A minibinder against a Streptomyces class A beta-lactamase

The target is the catalytic domain of a class A beta-lactamase from Streptomyces, with this sequence: MDNALTRLLEPIRARSGTQVSVAVLEPRTGRRMVYGSQTHITASVAKVNILAALLLRAQREGRSLTPWETSTAASMIQSSDNDSAGALWQRIGGGPGLSAANKVLGLTSTQAGPGTHWGLTRTTAADQLALLKTVFAGRSPLGEASRHLIQTFMGRIDTDQDWGISAEGSRWQLKNGWLQRSQSQRWTINSMGRVEAHGSTFYVVVLSHGSPSMAHGISTVERAARTAVHALRSTAPPVSPILH

The starting design is a 93-residue minibinder: MLTERERAEREIEELERDVAEAERRSAEQGGPSVGDFLSPGERALYKLILRGRKLKKKYPGFAPRANAVLRRIIAILVKYHGVPLEQLLDWLE

The predicted pose of the binder on its target:
Amino acid sequence: MDNALTRLLEPIRARSGTQVSVAVLEPRTGRRMVYGSQTHITASVAKVNILAALLLRAQREGRSLTPWETSTAASMIQSSDNDSAGALWQRIGGGPGLSAANKVLGLTSTQAGPGTHWGLTRTTAADQLALLKTVFAGRSPLGEASRHLIQTFMGRIDTDQDWGISAEGSRWQLKNGWLQRSQSQRWTINSMGRVEAHGSTFYVVVLSHGSPSMAHGISTVERAARTAVHALRSTAPPVSPILH
Amino acid sequence: MLTERERAEREIEELERDVAEAERRSAEQGGPSVGDFLSPGERALYKLILRGRKLKKKYPGFAPRANAVLRRIIAILVKYHGVPLEQLLDWLE
Repeated sequence: MDNALTRLLEPIRARSGTQVSVAVLEPRTGRRMVYGSQTHITASVAKVNILAALLLRAQREGRSLTPWETSTAASMIQSSDNDSAGALWQRIGGGPGLSAANKVLGLTSTQAGPGTHWGLTRTTAADQLALLKTVFAGRSPLGEASRHLIQTFMGRIDTDQDWGISAEGSRWQLKNGWLQRSQSQRWTINSMGRVEAHGSTFYVVVLSHGSPSMAHGISTVERAARTAVHALRSTAPPVSPILH
Repeated sequence: MLTERERAEREIEELERDVAEAERRSAEQGGPSVGDFLSPGERALYKLILRGRKLKKKYPGFAPRANAVLRRIIAILVKYHGVPLEQLLDWLE
């Protein structure tokens, strides 16, 4: 099947030099599209990966998260708190710990950031979609309590940070990331999660870098998210003739 | 119970207070980013811009006041953190 995302997203790249990777899945039908295979720096979307790794560790140890781990994870996800992320990065064993967890999570193209730089972790849209499947789907290396905890936190993002894939729908569980590269002054802007739209549920990943401003990057990500859901809906066979 | 106008005033006043505090911190500890992460001061200011943009959308009747706050935050980023103005102007669109 021709990839409708390629045709719809190419003008965005051509106009601004912003590099975008997108993955979208409708879990009800299994329909899926991916645009772009390049890696992007995660910035704060790595915090979902860190929390998944922490939960896998707790599961292997036969325990729930401690109260400290739970409150630190809430701050890390909901407020995008960087000190909390640094603490939990150390708790999971840094880059080696993340890499070990990612083998279990099925992330084959995610490279942990060096040293303490969890936000310089590199990933692909396909890998982040695989991560979202471990968070939201019923078949997962994460147990039901673990999935519920991540989903709850991703649904309680501070209101100043709930842009991105939320632009397409009415309800969401998401995590955003943003970073300005010092050498280029260009922006990495990422958004991923689950959104309810048009009577269905979608897992959406938008990773981007090279935007000339933060505002431009957010606009690009929101447009790409809308485009991805639209493209997937446009290629789906009708469920009923009257649904049109 | 607060009216919509009273809620808008309270939320914008809270934003104005947080911007004033962020300005004081930037005057004490500001500077250009080093490395690939924003400084804590810059990150806080971008979060305040996002709050201001959201308040402008939520309370369109307060757009002039929200824009004034956005311009203040932009000025702080330029003055104390060395952010080029041209990167920030599209927040006002």

The site centres on target strands carrying W178, L179, Q180, R181, Q185 and W187. Around them lie loops bearing S80, S182, S213 and the acidic D160 and D162, and helices that contribute K47, L120, M214, A215, I218 and E222.

The binder meets this surface with three segments. Its loop from G35 to L38 runs past target R181 and S182 and lies against L120, L179 and the tryptophans W178 and W187. Its second helix, from R43 to K54, reaches from target S80 across W178 to the acidic loop. Its fourth helix presents Q87, D90 and W91 to target Q180 and the stretch from S213 to A215.

All structures and outcomes here are computed predictions, and none has been checked by experiment. Each round makes one or more swaps in the best design so far, called the parent, and compares the variant with it.

Round 1. The Q87F variant shows far poorer predicted binding. In the parent, Q87 on the fourth helix hydrogen-bonds to target Q180. Phenylalanine has no polar group to continue that bond and brings a rigid ring into its place. The variant has no reliable bound arrangement, so its contacts cannot be read, but either the lost bond or the added bulk could be responsible. The parent is kept.

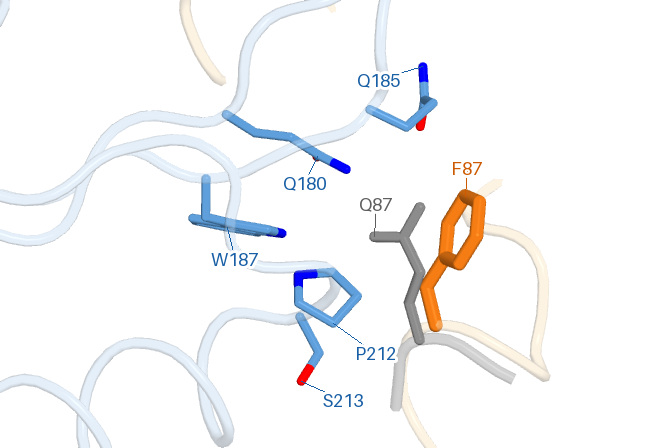
Q87F beside target Q180, Q185 and W187, with the old side chain gray, the new one orange and the target's residues blue. Dashes in these pictures mark polar contacts in a single prediction; some don't hold up in repeat predictions, and the text doesn't count them.

Round 2. The L38I+R53L variant is predicted to bind more weakly than the parent. Isoleucine at loop position 38 still rests on target W178 and W187, as leucine does. R53, on the second helix, only grazes target W163, I218 and E222, and leucine there makes no lasting contact. Binder R43 also loses its hydrogen bond to the S80 side chain. Altered branching against the tryptophans or the removal of a positive charge near E222 might explain the decline, but the two cannot be separated. Neither swap is retained.

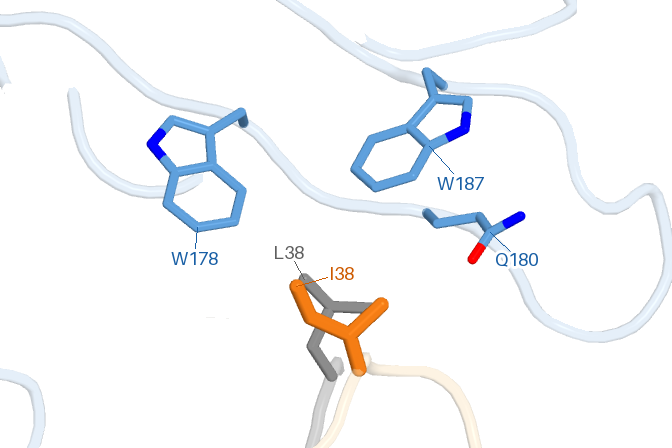
L38I with target W178, Q180 and W187.

Round 3. With G35F+R43M, the binder is expected to bind much less tightly. Position 35 keeps its hydrogen bond to target S182, which uses the binder's backbone. Methionine at 43 preserves the contact with W178 but gives up arginine's hydrogen bonds to the backbone and side chain of S80. It also removes a positive charge close to target K47, without any net benefit. The lost bonds are a plausible cause, though replacing a flexible loop glycine could be costly too. The parent stands.

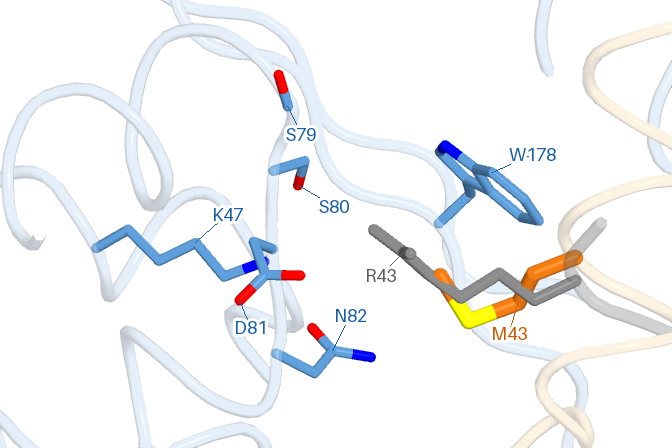
R43M with target K47, S79, S80 and W178.

Round 4. The Q87D variant shows much poorer binding in the prediction, and no trustworthy complex emerges. Aspartate is polar, but it is shorter than glutamine, carries a charge and cannot donate a hydrogen bond in its usual state. Taken with round 1, this suggests that the contact with target Q180 depends on reach and bonding pattern, and that polarity alone is insufficient. Q87 stays.

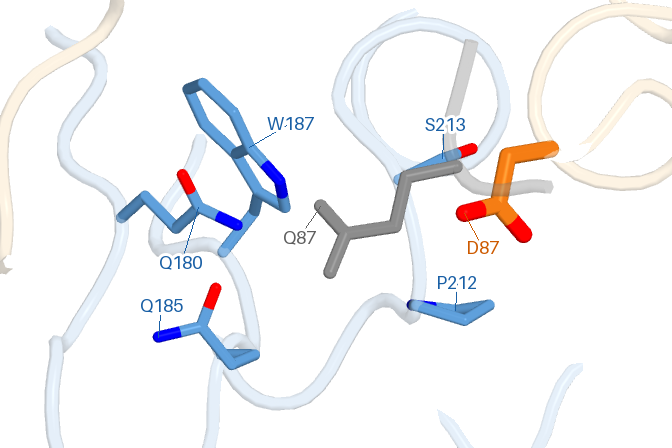
Q87D with target Q180, Q185 and W187.

Round 5. The L50V variant is predicted to bind on a par with the parent. Leucine on the second helix leans on target W163, whereas the smaller valine lies against D160. The bond from binder R43 to the S80 side chain disappears again, this time with no evident penalty. Position 50 seems to accept either aliphatic residue, but the swap offers no advantage and is set aside.

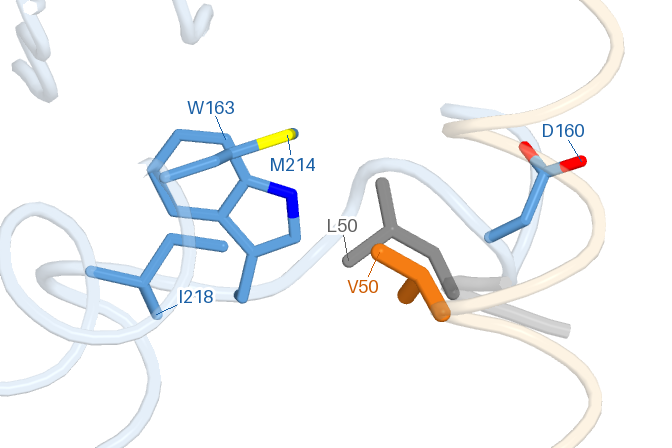
L50V with target D160, W163, M214 and I218.

Round 6. With D36S, the binder is expected to bind about as tightly as before. In the binder's loop, D36 forms a salt bridge with target R181 and hydrogen-bonds to the backbone and side chain of S182. Serine merely brushes the stretch from L179 to S182. Elsewhere, binder K57 gains a salt bridge with target E222, W91 reaches target I218, and R43 releases the S80 side chain. The gains may offset the losses, or the aspartate's bonds may be worth little once the cost of stripping water from charged groups is paid. The parent is unchanged.

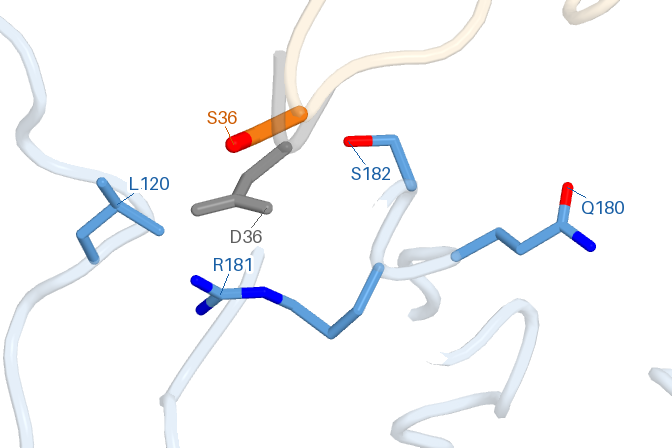
D36S with target L120, Q180, R181 and S182.

Round 7. The R51N+Q87M variant shows far poorer predicted binding. In the parent, R51 lies against target D160, and Q87 bonds to Q180. Asparagine shortens the first side chain and removes its charge, while methionine roughly matches the length of the second but lacks its amide. The variant cannot be placed on the target with confidence. The earlier results at 87 make that swap a suspect, although R51N may contribute. Both are dropped.

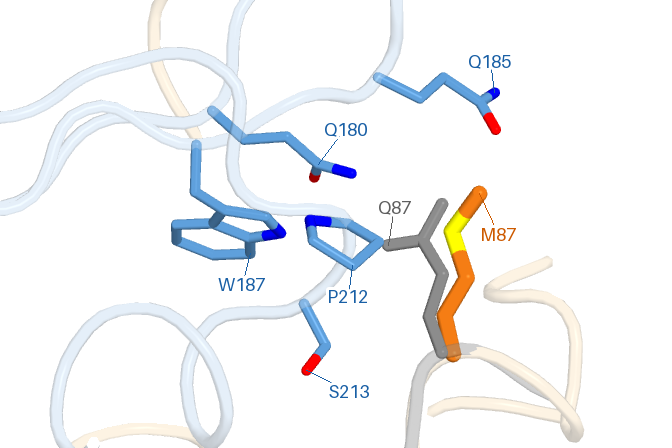
Q87M with target Q180, Q185 and W187.

Round 8. The E11L+E42Q variant is predicted to bind more strongly than the parent. Neither position 11, on the first helix, nor 42, on the second, touches the target consistently before or after. Binder W91 adds a contact with target I218, and R43 loses its bond to the S80 side chain, but both shifts also occur in round 6 without a gain. The contacts therefore do not explain the result. Removing two negative charges might suit a site with several acidic residues, or might steady the binder's fold. The pair is carried forward in a new parent, with neither swap credited alone.

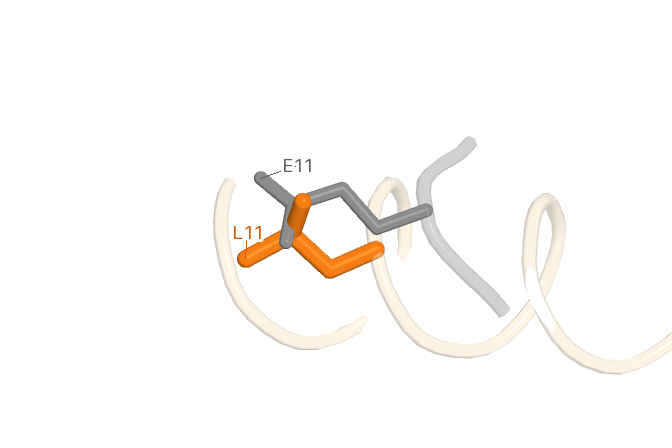
E11L, with no target residue close enough to be drawn.

Round 9. With D36L, the binder is expected to bind more tightly. The salt bridge to target R181 and the aspartate's hydrogen bonds to S182 vanish, and the leucine only skims Q180, R181 and S182. In later models of this same design, residue 36 hydrogen-bonds to S182 through its backbone. Since serine also replaces aspartate without harm, the charge appears dispensable. Leucine may additionally favor a loop shape that presents the backbone well. D36L joins the parent.

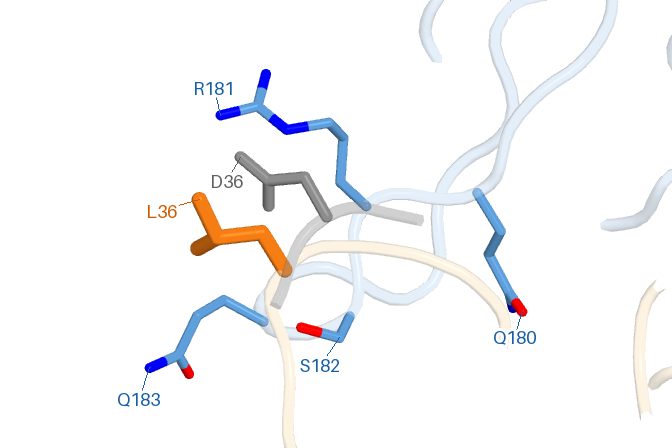
D36L with target Q180, R181, S182 and Q183.

Round 10. The L89R variant shows better predicted binding. Position 89 sits on the fourth helix between the interface residues Q87 and D90, yet neither leucine nor arginine holds a contact with the target. No direct interaction accounts for the gain. Like the swaps of rounds 8 and 9, this one makes the binder's net charge more positive, which is a possible but unproven common cause. L89R is carried forward.

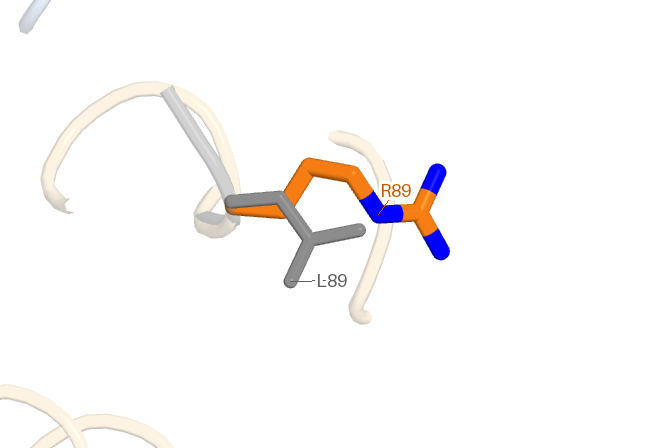
L89R, with no target residue near enough to be shown.

Round 11. The L38F+Q87Y variant is predicted to bind far more weakly than the parent. By this stage, L38 nestles against target W178, Q180 and W187, and Q87 hydrogen-bonds to both Q180 and Q185. The swaps thus bring two aromatic rings toward the same small patch, and no dependable complex results. Crowding is a reasonable inference, but phenylalanine at 87 is damaging by itself, so the similar tyrosine could suffice and the effect of L38F is unknown. The parent is kept.

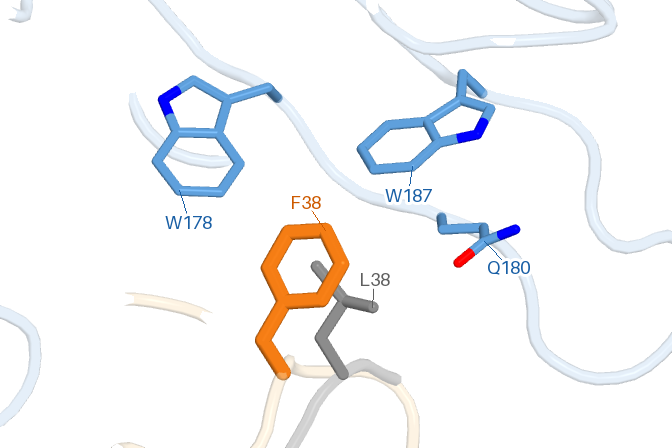
L38F with target W178, Q180 and W187.

Round 12. With L36S+F37N, the binder is expected to bind much less tightly. The backbone hydrogen bonds from L36 to target S182 give way to glancing contacts from serine. F37 covers target L120 and L179, whereas asparagine scarcely reaches L179. Binder Q87 also loses its bond to Q185. Serine at 36 is tolerated in an earlier parent, which points toward the loss of hydrophobic cover at 37, but giving up the leucine probably costs something as well. Neither swap is adopted.

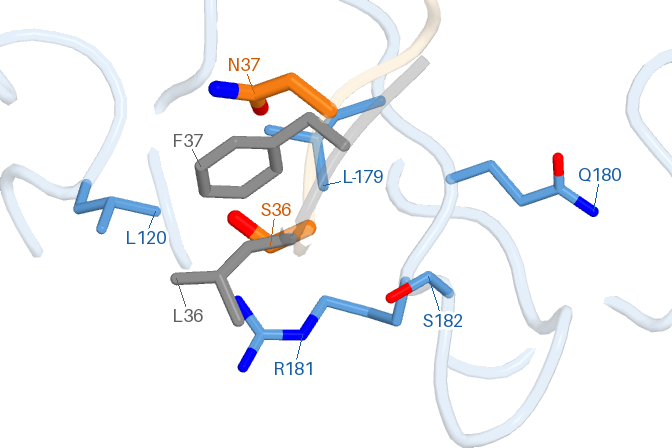
L36S+F37N with target L120, L179, R181 and S182.

Round 13. The K47D variant shows far poorer computed binding. The binder's K47, on the second helix, lays its long side chain against target W178. Aspartate makes only slight contact with W178, Q161 and D160, and brings a negative charge near the last of these. The disturbance spreads: L36 loses its backbone-to-backbone bond with S182, L38 leaves Q180, and Q87 exchanges Q185 for bonds to W187 and the P212 backbone. Lost packing and charge repulsion probably act together. The lysine remains.

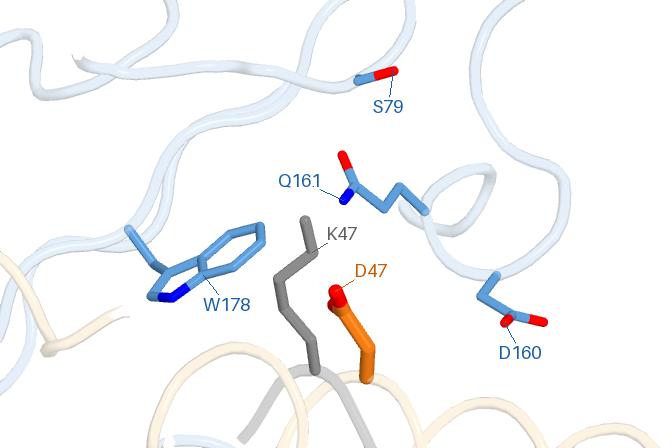
K47D with target S79, D160, Q161 and W178.

Round 14. The F37V+Q87R variant is predicted to bind more weakly than the parent. Valine at 37 loses the ring's contacts with target L120 and L179, and neighboring L36 loses its backbone-to-backbone bond with S182. Arginine at 87 no longer bonds to Q180, but it still bonds to Q185 and rests against it. Unlike the other replacements at 87, it leaves a recognizable complex, perhaps because it too is a long, flexible hydrogen-bond donor. Either swap could cause the decline, and both are discarded.

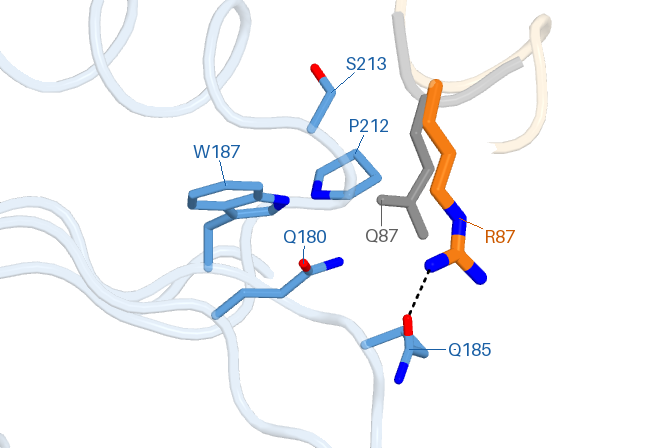
Q87R with target Q180, Q185 and W187.

Round 15. With R43Q+D90Q, the binder is expected to bind far less tightly. In the parent, R43 bonds to the backbone of target S80 and lies on W178, while D90 bonds to S213 and touches A215. Glutamine is shorter than the first, longer than the second and uncharged. No convincing bound structure is obtained, possibly because separate parts of the interface are loosened at once, though the share of each swap is unknown. The parent stands.

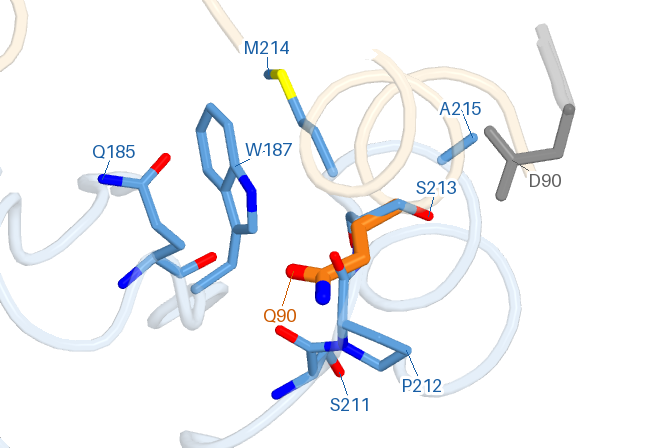
D90Q, with the variant laid onto the parent's pose, near target P212, S213, M214 and A215.

Round 16. The D90W variant shows much poorer predicted binding. Tryptophan lies against target S213 and A215, but the aspartate's hydrogen bond to S213 is gone. A large ring apparently cannot substitute for a small polar contact where the target's loop runs into a helix. D90 is retained.

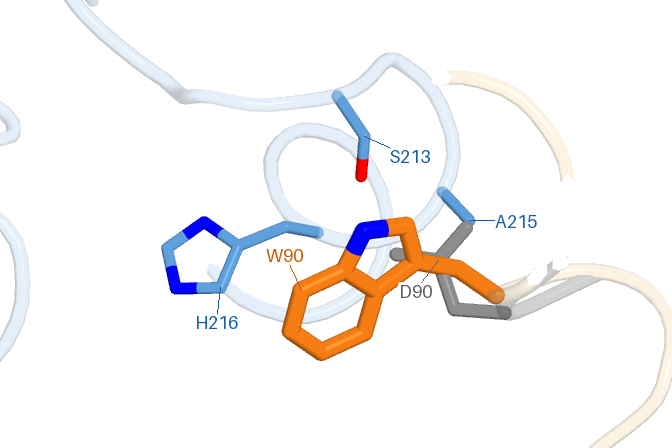
D90W with target S213, A215 and H216.

Round 17. The F37Y variant is predicted to bind about as well as the parent. Tyrosine keeps the contacts with target L120 and L179, and adds both contact with G119 and a hydrogen bond to its backbone. That bond may only repay the hydroxyl's lost interactions with water. Alongside the asparagine and valine variants, this suggests that the aromatic ring is the useful feature. The parent keeps phenylalanine.

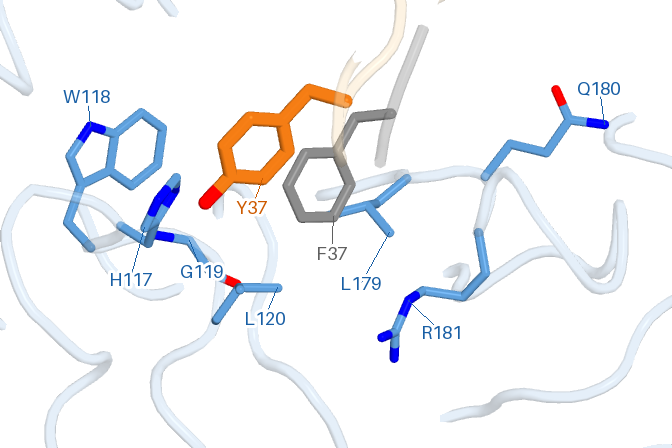
F37Y with target G119, L120 and L179.

Round 18. With D90N, the binder is expected to bind less tightly. Asparagine is almost the same size as aspartate, yet it loses the hydrogen bond to target S213 and hardly meets S213 or A215. The likely distinction is that a carboxylate is the stronger hydrogen-bond acceptor. Removing negative charge is thus not helpful everywhere, and the swap is not adopted.

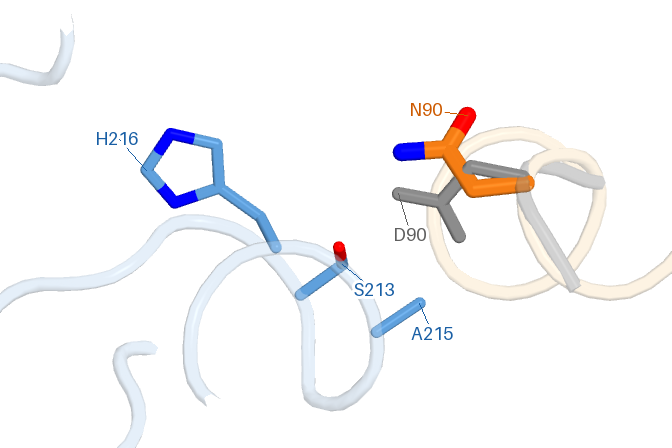
D90N with target S213, A215 and H216.

The best design overall is the parent established in round 10, carrying E11L+D36L+E42Q+L89R. It has a confidently modelled interface and is predicted to bind far better than the starting design.

Its sequence is: MLTERERAERLIEELERDVAEAERRSAEQGGPSVGLFLSPGQRALYKLILRGRKLKKKYPGFAPRANAVLRRIIAILVKYHGVPLEQLRDWLE

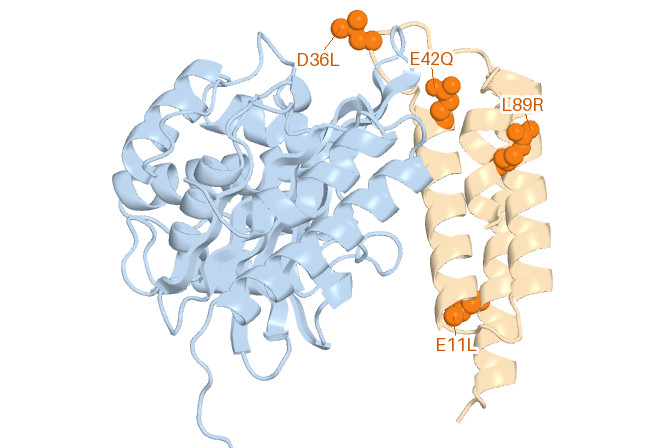
The whole final complex, with the target pale blue, the binder pale orange and the side chains that differ from the start as orange spheres.

Against this target, the predictions favor a hydrophobic centre bordered by well-matched polar contacts. In the binder's loop, that means phenylalanine or tyrosine at 37 over target L120 and L179, and backbone bonds from 35 and 36 to S182, with leucine preferred to aspartate at 36. L38 against the target's tryptophans is best left in place, although it is never varied alone.

On the second helix, the predictions favor the long, positive K47 against target W178, and less certainly R43, which reaches the S80 backbone. Position 50 accepts leucine or valine. R51, R53 and K54 face target D160, E222 and D162 respectively, and the aromatic Y46 and W91 together cover W178, W187, M214, A215 and I218, though none of these binder residues is tested singly.

On the fourth helix, the predictions favor glutamine at 87 for target Q180 and Q185, and aspartate at 90 for S213. Outside the contact surface, they favor L11 with Q42, and R89, for reasons the contacts leave open. The changes to avoid are an acid at 47 or 87, a bulky ring at 87 or 90, a neutral amide at 90 and, probably, a small side chain at 37.